The surface this binder covers is a stretch of strands bordered by helices and loops, where lysines and arginines mingle with a few acidic and nonpolar side chains. It belongs to a YdeI/OmpD-associated family protein from Lapidilactobacillus, possibly to a single domain of it. Every structure and binding outcome here is computed rather than measured.

The target sequence is: MFDPQKLKFDHYPQRYIANPPAELQPALAPWQTQTTPTANTDLRLIFVYDLPAMKTAIDQVAQDHQLSATGYLYLAYPKLASKKYPGIHRDDLFPFLNVDDTTGEVGQTGLKFSRMVSFDQDFTVVGLKWLKSAPRSRDSADQRVATYQDQVANLQTRLTASDPQVGQLFAALTPGYQRDWTRYVYSPKTTATQDKHLALCQDALRQGFRNLTQYQQARRRQ

The starting design, a helical minibinder of 86 residues, is: MDYDEFKEDIEGHLFIVQYATKKKYKPEFAKELTDIFFENKGDISAEDLAKDLMELIDEELNLSSLTDSMVEDLKENLVEVLENFR

This is the structural model for those sequences.
Amino acid sequence: MFDPQKLKFDHYPQRYIANPPAELQPALAPWQTQTTPTANTDLRLIFVYDLPAMKTAIDQVAQDHQLSATGYLYLAYPKLASKKYPGIHRDDLFPFLNVDDTTGEVGQTGLKFSRMVSFDQDFTVVGLKWLKSAPRSRDSADQRVATYQDQVANLQTRLTASDPQVGQLFAALTPGYQRDWTRYVYSPKTTATQDKHLALCQDALRQGFRNLTQYQQARRRQ
Amino acid sequence: MDYDEFKEDIEGHLFIVQYATKKKYKPEFAKELTDIFFENKGDISAEDLAKDLMELIDEELNLSSLTDSMVEDLKENLVEVLENFR
């Protein structure tokens, strides 16, 4: 059975549900708050059973604009593993819908993919939102420079133990570059991510880069 | 209980990212992210875990080609996936 809390149904108080399978209608009926979508509809959940129906649903929402500016379009489609419905192969969705590979926009509809999660054992939900231009949120450094000075010595020791040449390259950096690398390695909260960042630090230093920005620019050219 | 369902939702997230970046993640990558989540969810907030996992996803799939809006949306959706399983 589907989980309304996982799907955030209560976050979207004006809800319209279309084309539900018969076995889900009793469980979905209490969540229907409108008999027709309006410009104030916060959630449109549309069950679709093939790719042409999915495209038609997206185009209709884009054309009628009966989805609020902060609203969400959910398209529920059958999984390949479903024993009740012929499944839609996930790899066919984006090519069929002509999804822009840098924005997630479906064609020129102004609707973009932003979510793909399991609905239940038979359906996957993809979520679409109106495309907007918003600057990327900047992460602020949440650690003080003084906190990282103790970790600079630790990173120096670890790099030297791994490869003495890398240790020498790190030691030759300015204190600012040393602190920036130390923040990069130790600011992640998990050991797995810290180890990945440590490996990137080693690789960047071996290639003669002094900071992460130079290294990432070189990676983008490759 | 929740392991396989979480992994399925992580795979849905990764599917969107790999399509947008034109890269393929390695077969074990979804398992790796899932293991990290269940090892750390008791000690680390969903927001901090999502930040860490997005760094791993950037390393695997190279997000530099995506718009800032797309990257922000992907991070927000990952936080929601993680919160559902904490």

Each variant carries one or more swaps in the binder and is compared with the baseline, the best design up to that point.

Could D52->E together with S65->A give the binder a tighter hold on the target? No, the predicted hold stays similar. D52, in the binder's third helix, lies against the target's P188, K189 and T193 and hydrogen bonds to T190 and the nearby backbone. The longer glutamate keeps those bonds and adds one to T193. S65, in a binder loop, only grazes the target's T102, and alanine gives up that touch. The acidic group seems to do much the same job at either length, and the starting design remains the baseline.

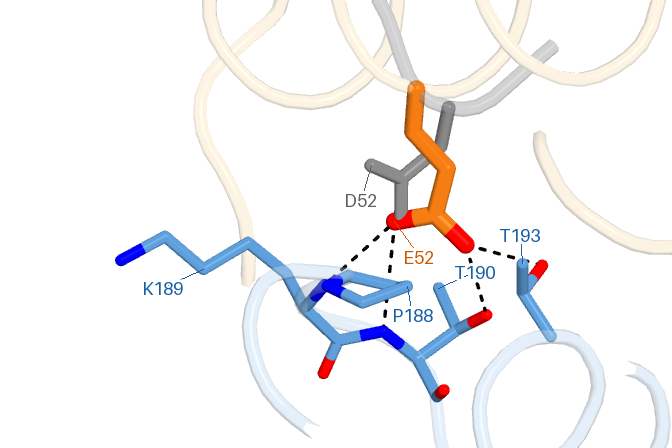
D52->E beside the target's P188, K189, T190 and T193, with the old side chain gray, the new one orange and target residues blue. Throughout, dashed lines are the polar contacts of just the one model drawn; the text follows the consensus of the predictions, so the two can differ.

Is I16->V harmful or helpful to the complex? Harmful, by the prediction. I16, in the binder's first helix, rests against the target's R115 and M116. With valine the model finds no reliable placement for the binder, so there are no new contacts to inspect. Valine is just one carbon smaller, which suggests that isoleucine's full reach is needed to meet these long side chains. I16 stays.

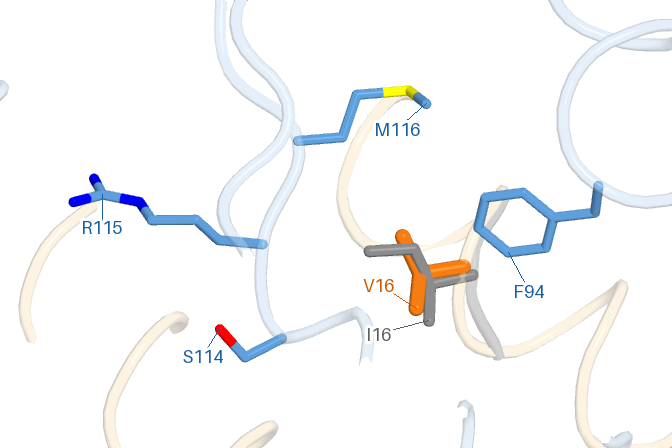
I16->V with the target's F94, S114, R115 and M116.

Would the K51->A variant bind more weakly than the baseline, or more strongly? Probably neither, as the two are predicted to be roughly equal. Position 51, in the third helix, has no lasting contact with the target as lysine or as alanine. Elsewhere, the binder's E83 gains a salt bridge to the target's K8, while its E5 loses one to K6 and its S69 loses a hydrogen bond to K112. These shifts bring no net gain, and the swap is left behind.

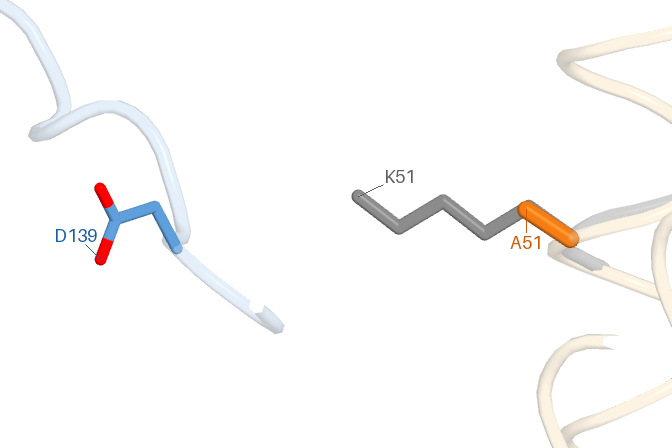
K51->A with the target's D139.

Could A20->P boost binding? Yes, it is predicted to. A20, in the loop after the first helix, only brushes the target's D101, whereas proline settles against it. The binder's H13 also gains a hydrogen bond to the backbone of the target's M116, though its Y19 loses touch with V99. Proline's ring adds contact surface and restricts the backbone, so it may hold the loop in a shape that fits. This variant becomes the baseline.

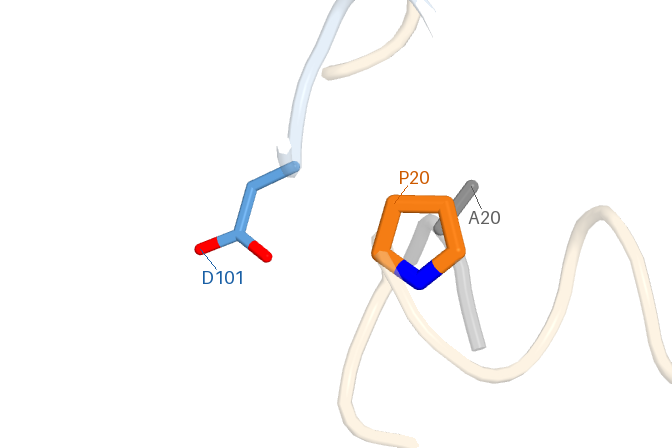
A20->P near the target's D101, with the old binder laid onto the new pose.

Should we class K51->G as affinity-enhancing, affinity-reducing or neutral? Its predicted effect is neutral. Neither residue engages the target. Glycine often destabilizes a helix, but no cost shows here, and with the alanine result this suggests that the side chain at 51 matters little to the interface. The baseline keeps its lysine.

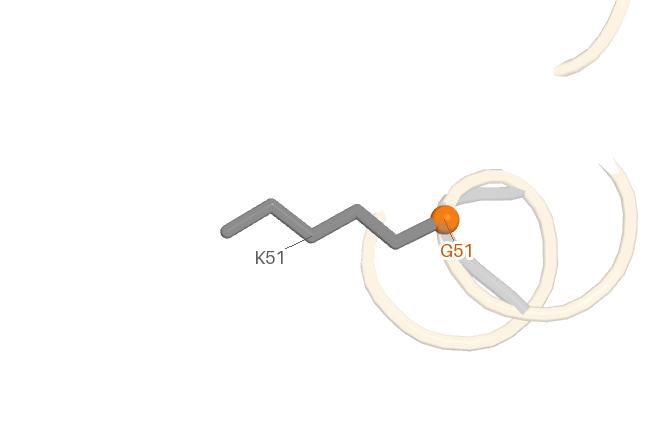
K51->G, with the old binder laid onto the new pose and no target residue close enough to draw.

Could I36->V tighten the binder's hold? No, the modelled hold is about the same. I36, in the second helix, touches the target's T190 in the starting design but has no stable contact in the current baseline, and valine makes none either. The same trim that hurts at position 16 is tolerated here, presumably because no steady contact depends on it. The baseline is unchanged.

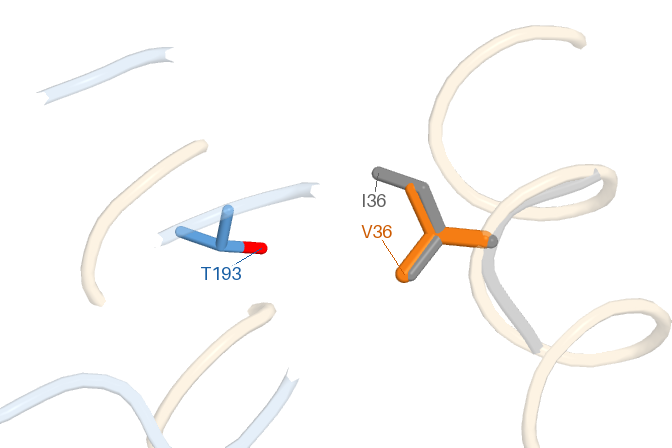
I36->V near the target's T193, with the old binder laid onto the new pose.

Do E8->Y and N84->S together harm the complex or help it? Neither, for the prediction is roughly neutral. E8, in the first helix, forms a salt bridge with the target's K79 and touches S118. Tyrosine gives up the charge pairing but lies along both residues and hydrogen bonds to T124. In the binder's fourth helix, N84 hydrogen bonds to the target's K8 and the backbone of K6, while the shorter serine merely touches K6. The binder's E59 also picks up a salt bridge to the target's R219. Gains may offset losses, but the two swaps cannot be judged separately, and neither is kept.

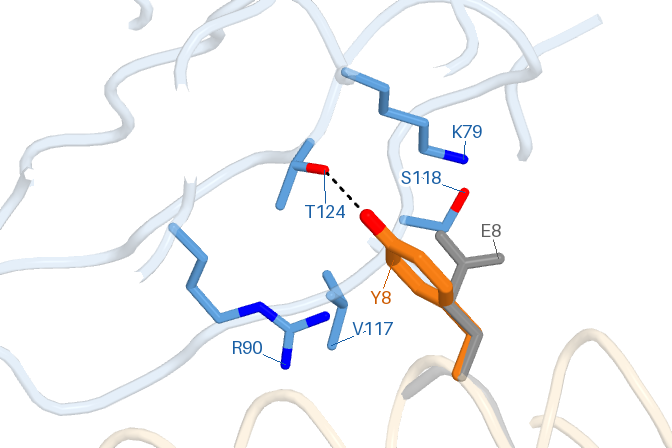
E8->Y among the target's K79, R90, V117, S118 and T124, with the old binder laid onto the new pose.

Would D73->Y make binding weaker or stronger? Weaker, the model predicts. D73, in the fourth helix, forms salt bridges with the target's K112 and K129. Tyrosine instead leans on K112 and K132 and hydrogen bonds to the backbone of W130. The binder shifts, and its H13 and N77 lose their hydrogen bonds to the target's M116 backbone and R115, respectively. A bulky, uncharged ring appears to be a poor substitute for a compact acid between lysines, so D73 stays.

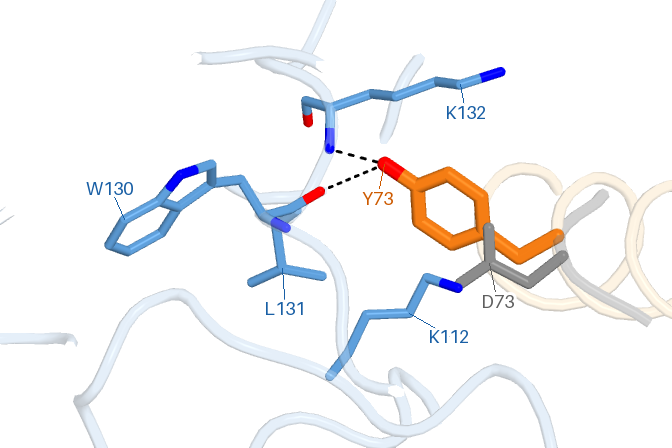
D73->Y with the target's K112, W130, L131 and K132, the old binder laid onto the new pose.

Might T21->R strengthen the interaction? Yes, a gain is predicted. T21, in the loop beside P20, makes no regular contact, and arginine reaches the target's D101 only lightly. The binder's P20 now meets the target's F94, and its L56 and E59 meet K196 and L200, while its K22 loses a salt bridge to D101 and S69 a hydrogen bond to K112. A long, positive side chain plausibly suits the acidic D101, though so faint a touch does not fully explain the gain. R21 joins P20 in the new baseline.

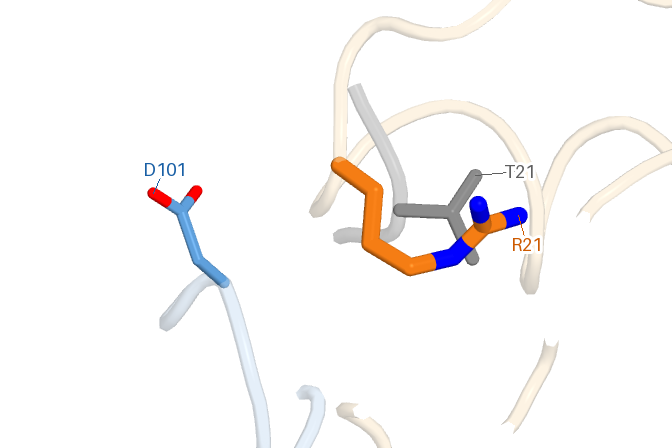
T21->R near the target's D101, with the old binder laid onto the new pose.

Does D9->I enhance affinity, reduce it or leave it alone? It greatly reduces the predicted affinity. D9, in the first helix, forms a salt bridge with the target's K6, nestles against V117 and hydrogen bonds to the backbone of S118. Isoleucine can offer neither polar interaction and only skims M116 and S118. Farther off, the binder's P20, E59 and M70 lose contacts too. The aspartate probably serves as an anchor, and the baseline retains it.

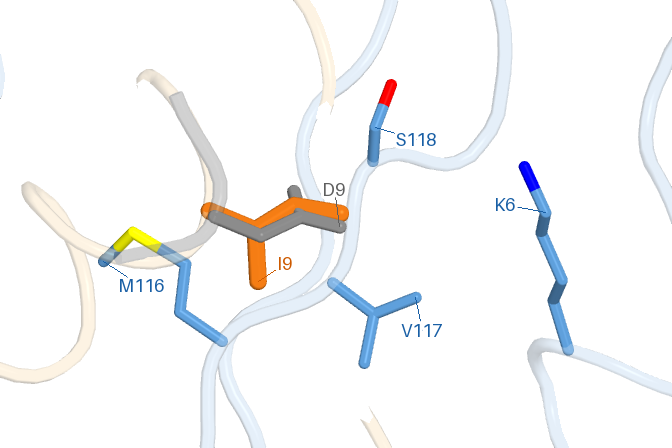
D9->I with the target's K6, M116, V117 and S118.

Could L49->I give a firmer hold? No, the computed hold remains similar. L49, in the third helix, scarcely reaches the target's T190, and isoleucine has no persistent contact. The binder's L56 and E59 lose contact with the target's K196 and L200, while its K26 escapes an unfavorable closeness to K196. This part of the interface seems able to rearrange at little cost. The swap is not adopted.

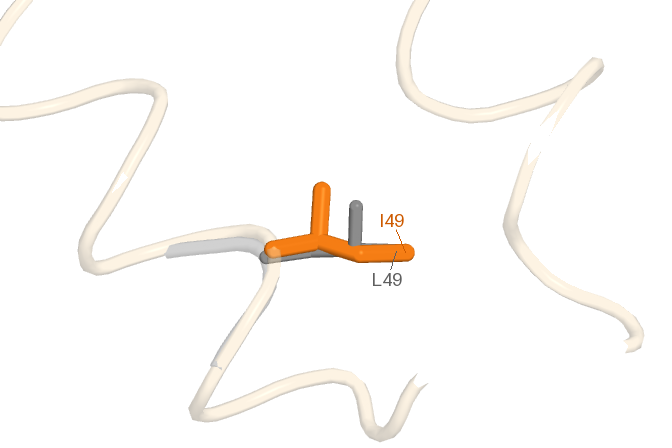
L49->I, with the old binder laid onto the new pose and no target residue near enough to show.

Is L66->F a help or a harm? A harm, according to the model. L66, in the loop before the fourth helix, fits against the target's T102. Phenylalanine makes only glancing contact with D101 and T102, and the binder changes position. Its S69 regains a hydrogen bond to the target's K112, but its Y19 and N40 part from P95 and T190. The broad, rigid ring probably cannot sit where leucine does, so L66 remains.

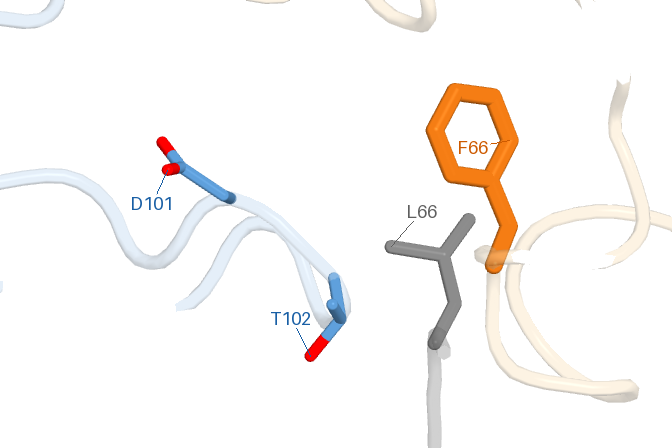
L66->F with the target's D101 and T102.

Would T67->Q combined with D73->Y bind more weakly or more strongly? Far more weakly, by the prediction. The binder's loop residue T67 lies against the target's T102 and T103, with a backbone-to-backbone hydrogen bond to T102. D73 pairs with K112 and K129 and here also hydrogen bonds to S114. With both replaced, the model cannot place the binder with any confidence. D73->Y hurts by itself on an earlier baseline and likely contributes again, but the share due to glutamine is unknown. Both swaps are dropped.

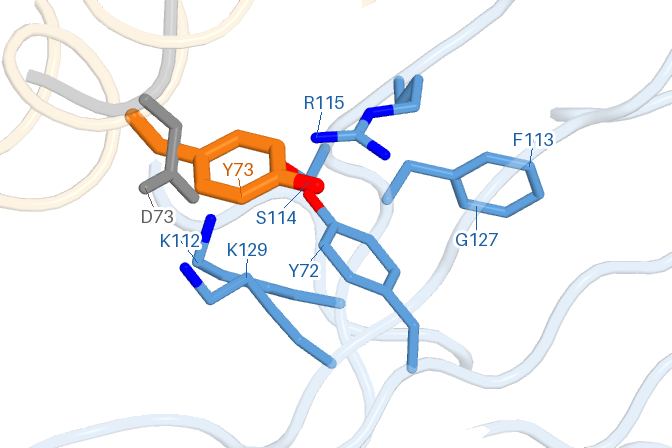
D73->Y among the target's Y72, K112, F113, S114, R115 and K129, with the variant laid onto the earlier design's pose.

Could F15->L with L56->Y boost binding? No, predicted binding falls sharply. F15, in the first helix, spans the target's R90, D91, F94 and M116, whereas leucine reaches only R90 and M116. In the third helix, tyrosine at 56 touches the target's T193 and K196 just as leucine does. The binder's E11 gains a salt bridge to R90, while its N62 and M70 lose contacts. The missing aromatic ring at 15 is the likelier cause, though neither swap is tested alone. The baseline stands.

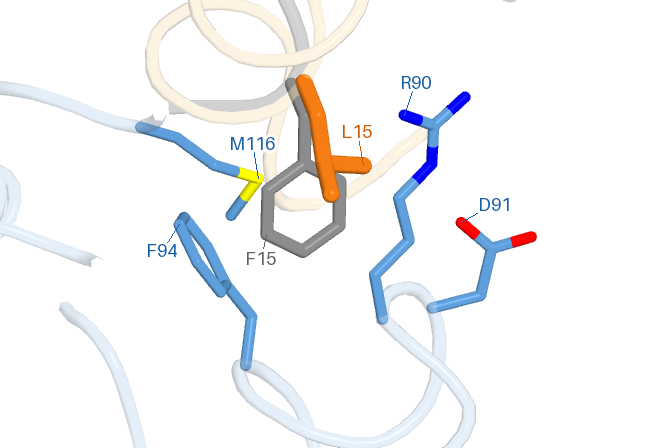
F15->L with the target's R90, D91, F94 and M116.

Is the pairing of K24->P and E80->M affinity-enhancing, affinity-reducing or neutral? It is predicted to enhance affinity. Position 24, in a binder loop, has no steady contact before or after. E80, in the fourth helix, touches the target's K8 and forms a salt bridge with R115, and methionine lies against both without the charge pairing. The binder's I16 gains contact with S114 and its N84 a hydrogen bond to the K6 backbone. Its N40 and I44 leave T190, and its K26 moves away from the like-charged K196. Methionine may suit the nonpolar stems of lysine and arginine, and proline may steady the loop, but the credit cannot be divided. Both swaps are kept.

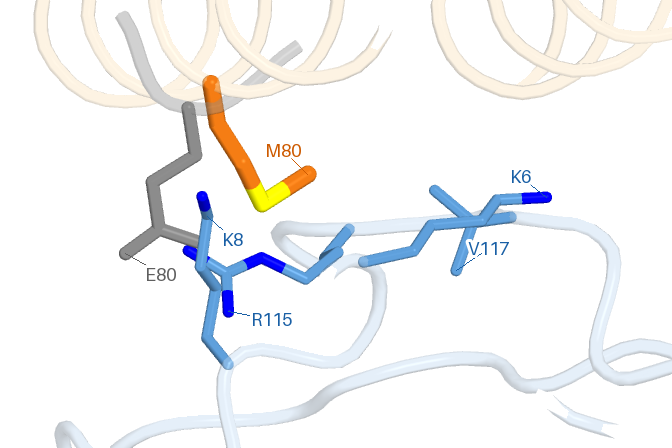
E80->M with the target's K6, K8, R115 and V117.

That variant is the best overall, carrying A20->P, T21->R, K24->P and E80->M. It is predicted to bind far better than the starting design, with a confidently modelled interface in which the binder's R21 forms a salt bridge with the target's D101.

Its sequence is: MDYDEFKEDIEGHLFIVQYPRKKPYKPEFAKELTDIFFENKGDISAEDLAKDLMELIDEELNLSSLTDSMVEDLKENLVMVLENFR

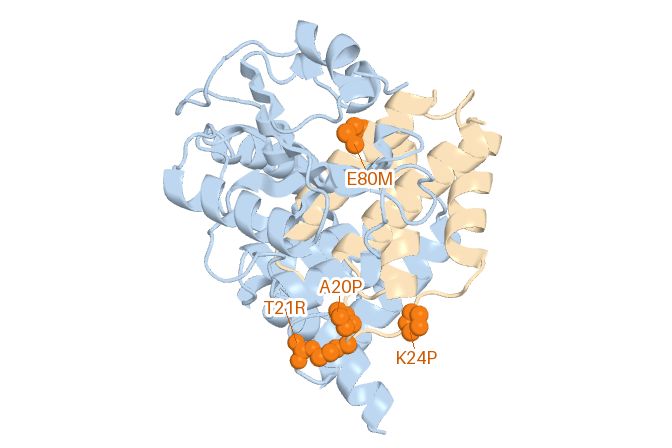
The whole final complex, with the target pale blue, the binder pale orange and the side chains that differ from the start as orange spheres.

What does this target want from a binder? The predictions favor an interface carried by the first and fourth helices and their neighboring loops. They favor compact acids at binder position 9, facing the target's K6 and S118 backbone, and at 73, between K112 and K129. They favor isoleucine at 16 against R115 and M116, leucine at 66 against T102, and probably an aromatic ring at 15 beside F94. Proline at 20 and arginine at 21 suit the region around the target's D101, while methionine at 80 and proline at 24 are supported only as a pair.

The predictions disfavor replacing those acids with nonpolar or bulky residues, shortening position 16 or enlarging position 66. The swaps tried at 36, 49, 51 and 52 offer no predicted gain, and the target's surface around T190 is absent from the final modelled contacts.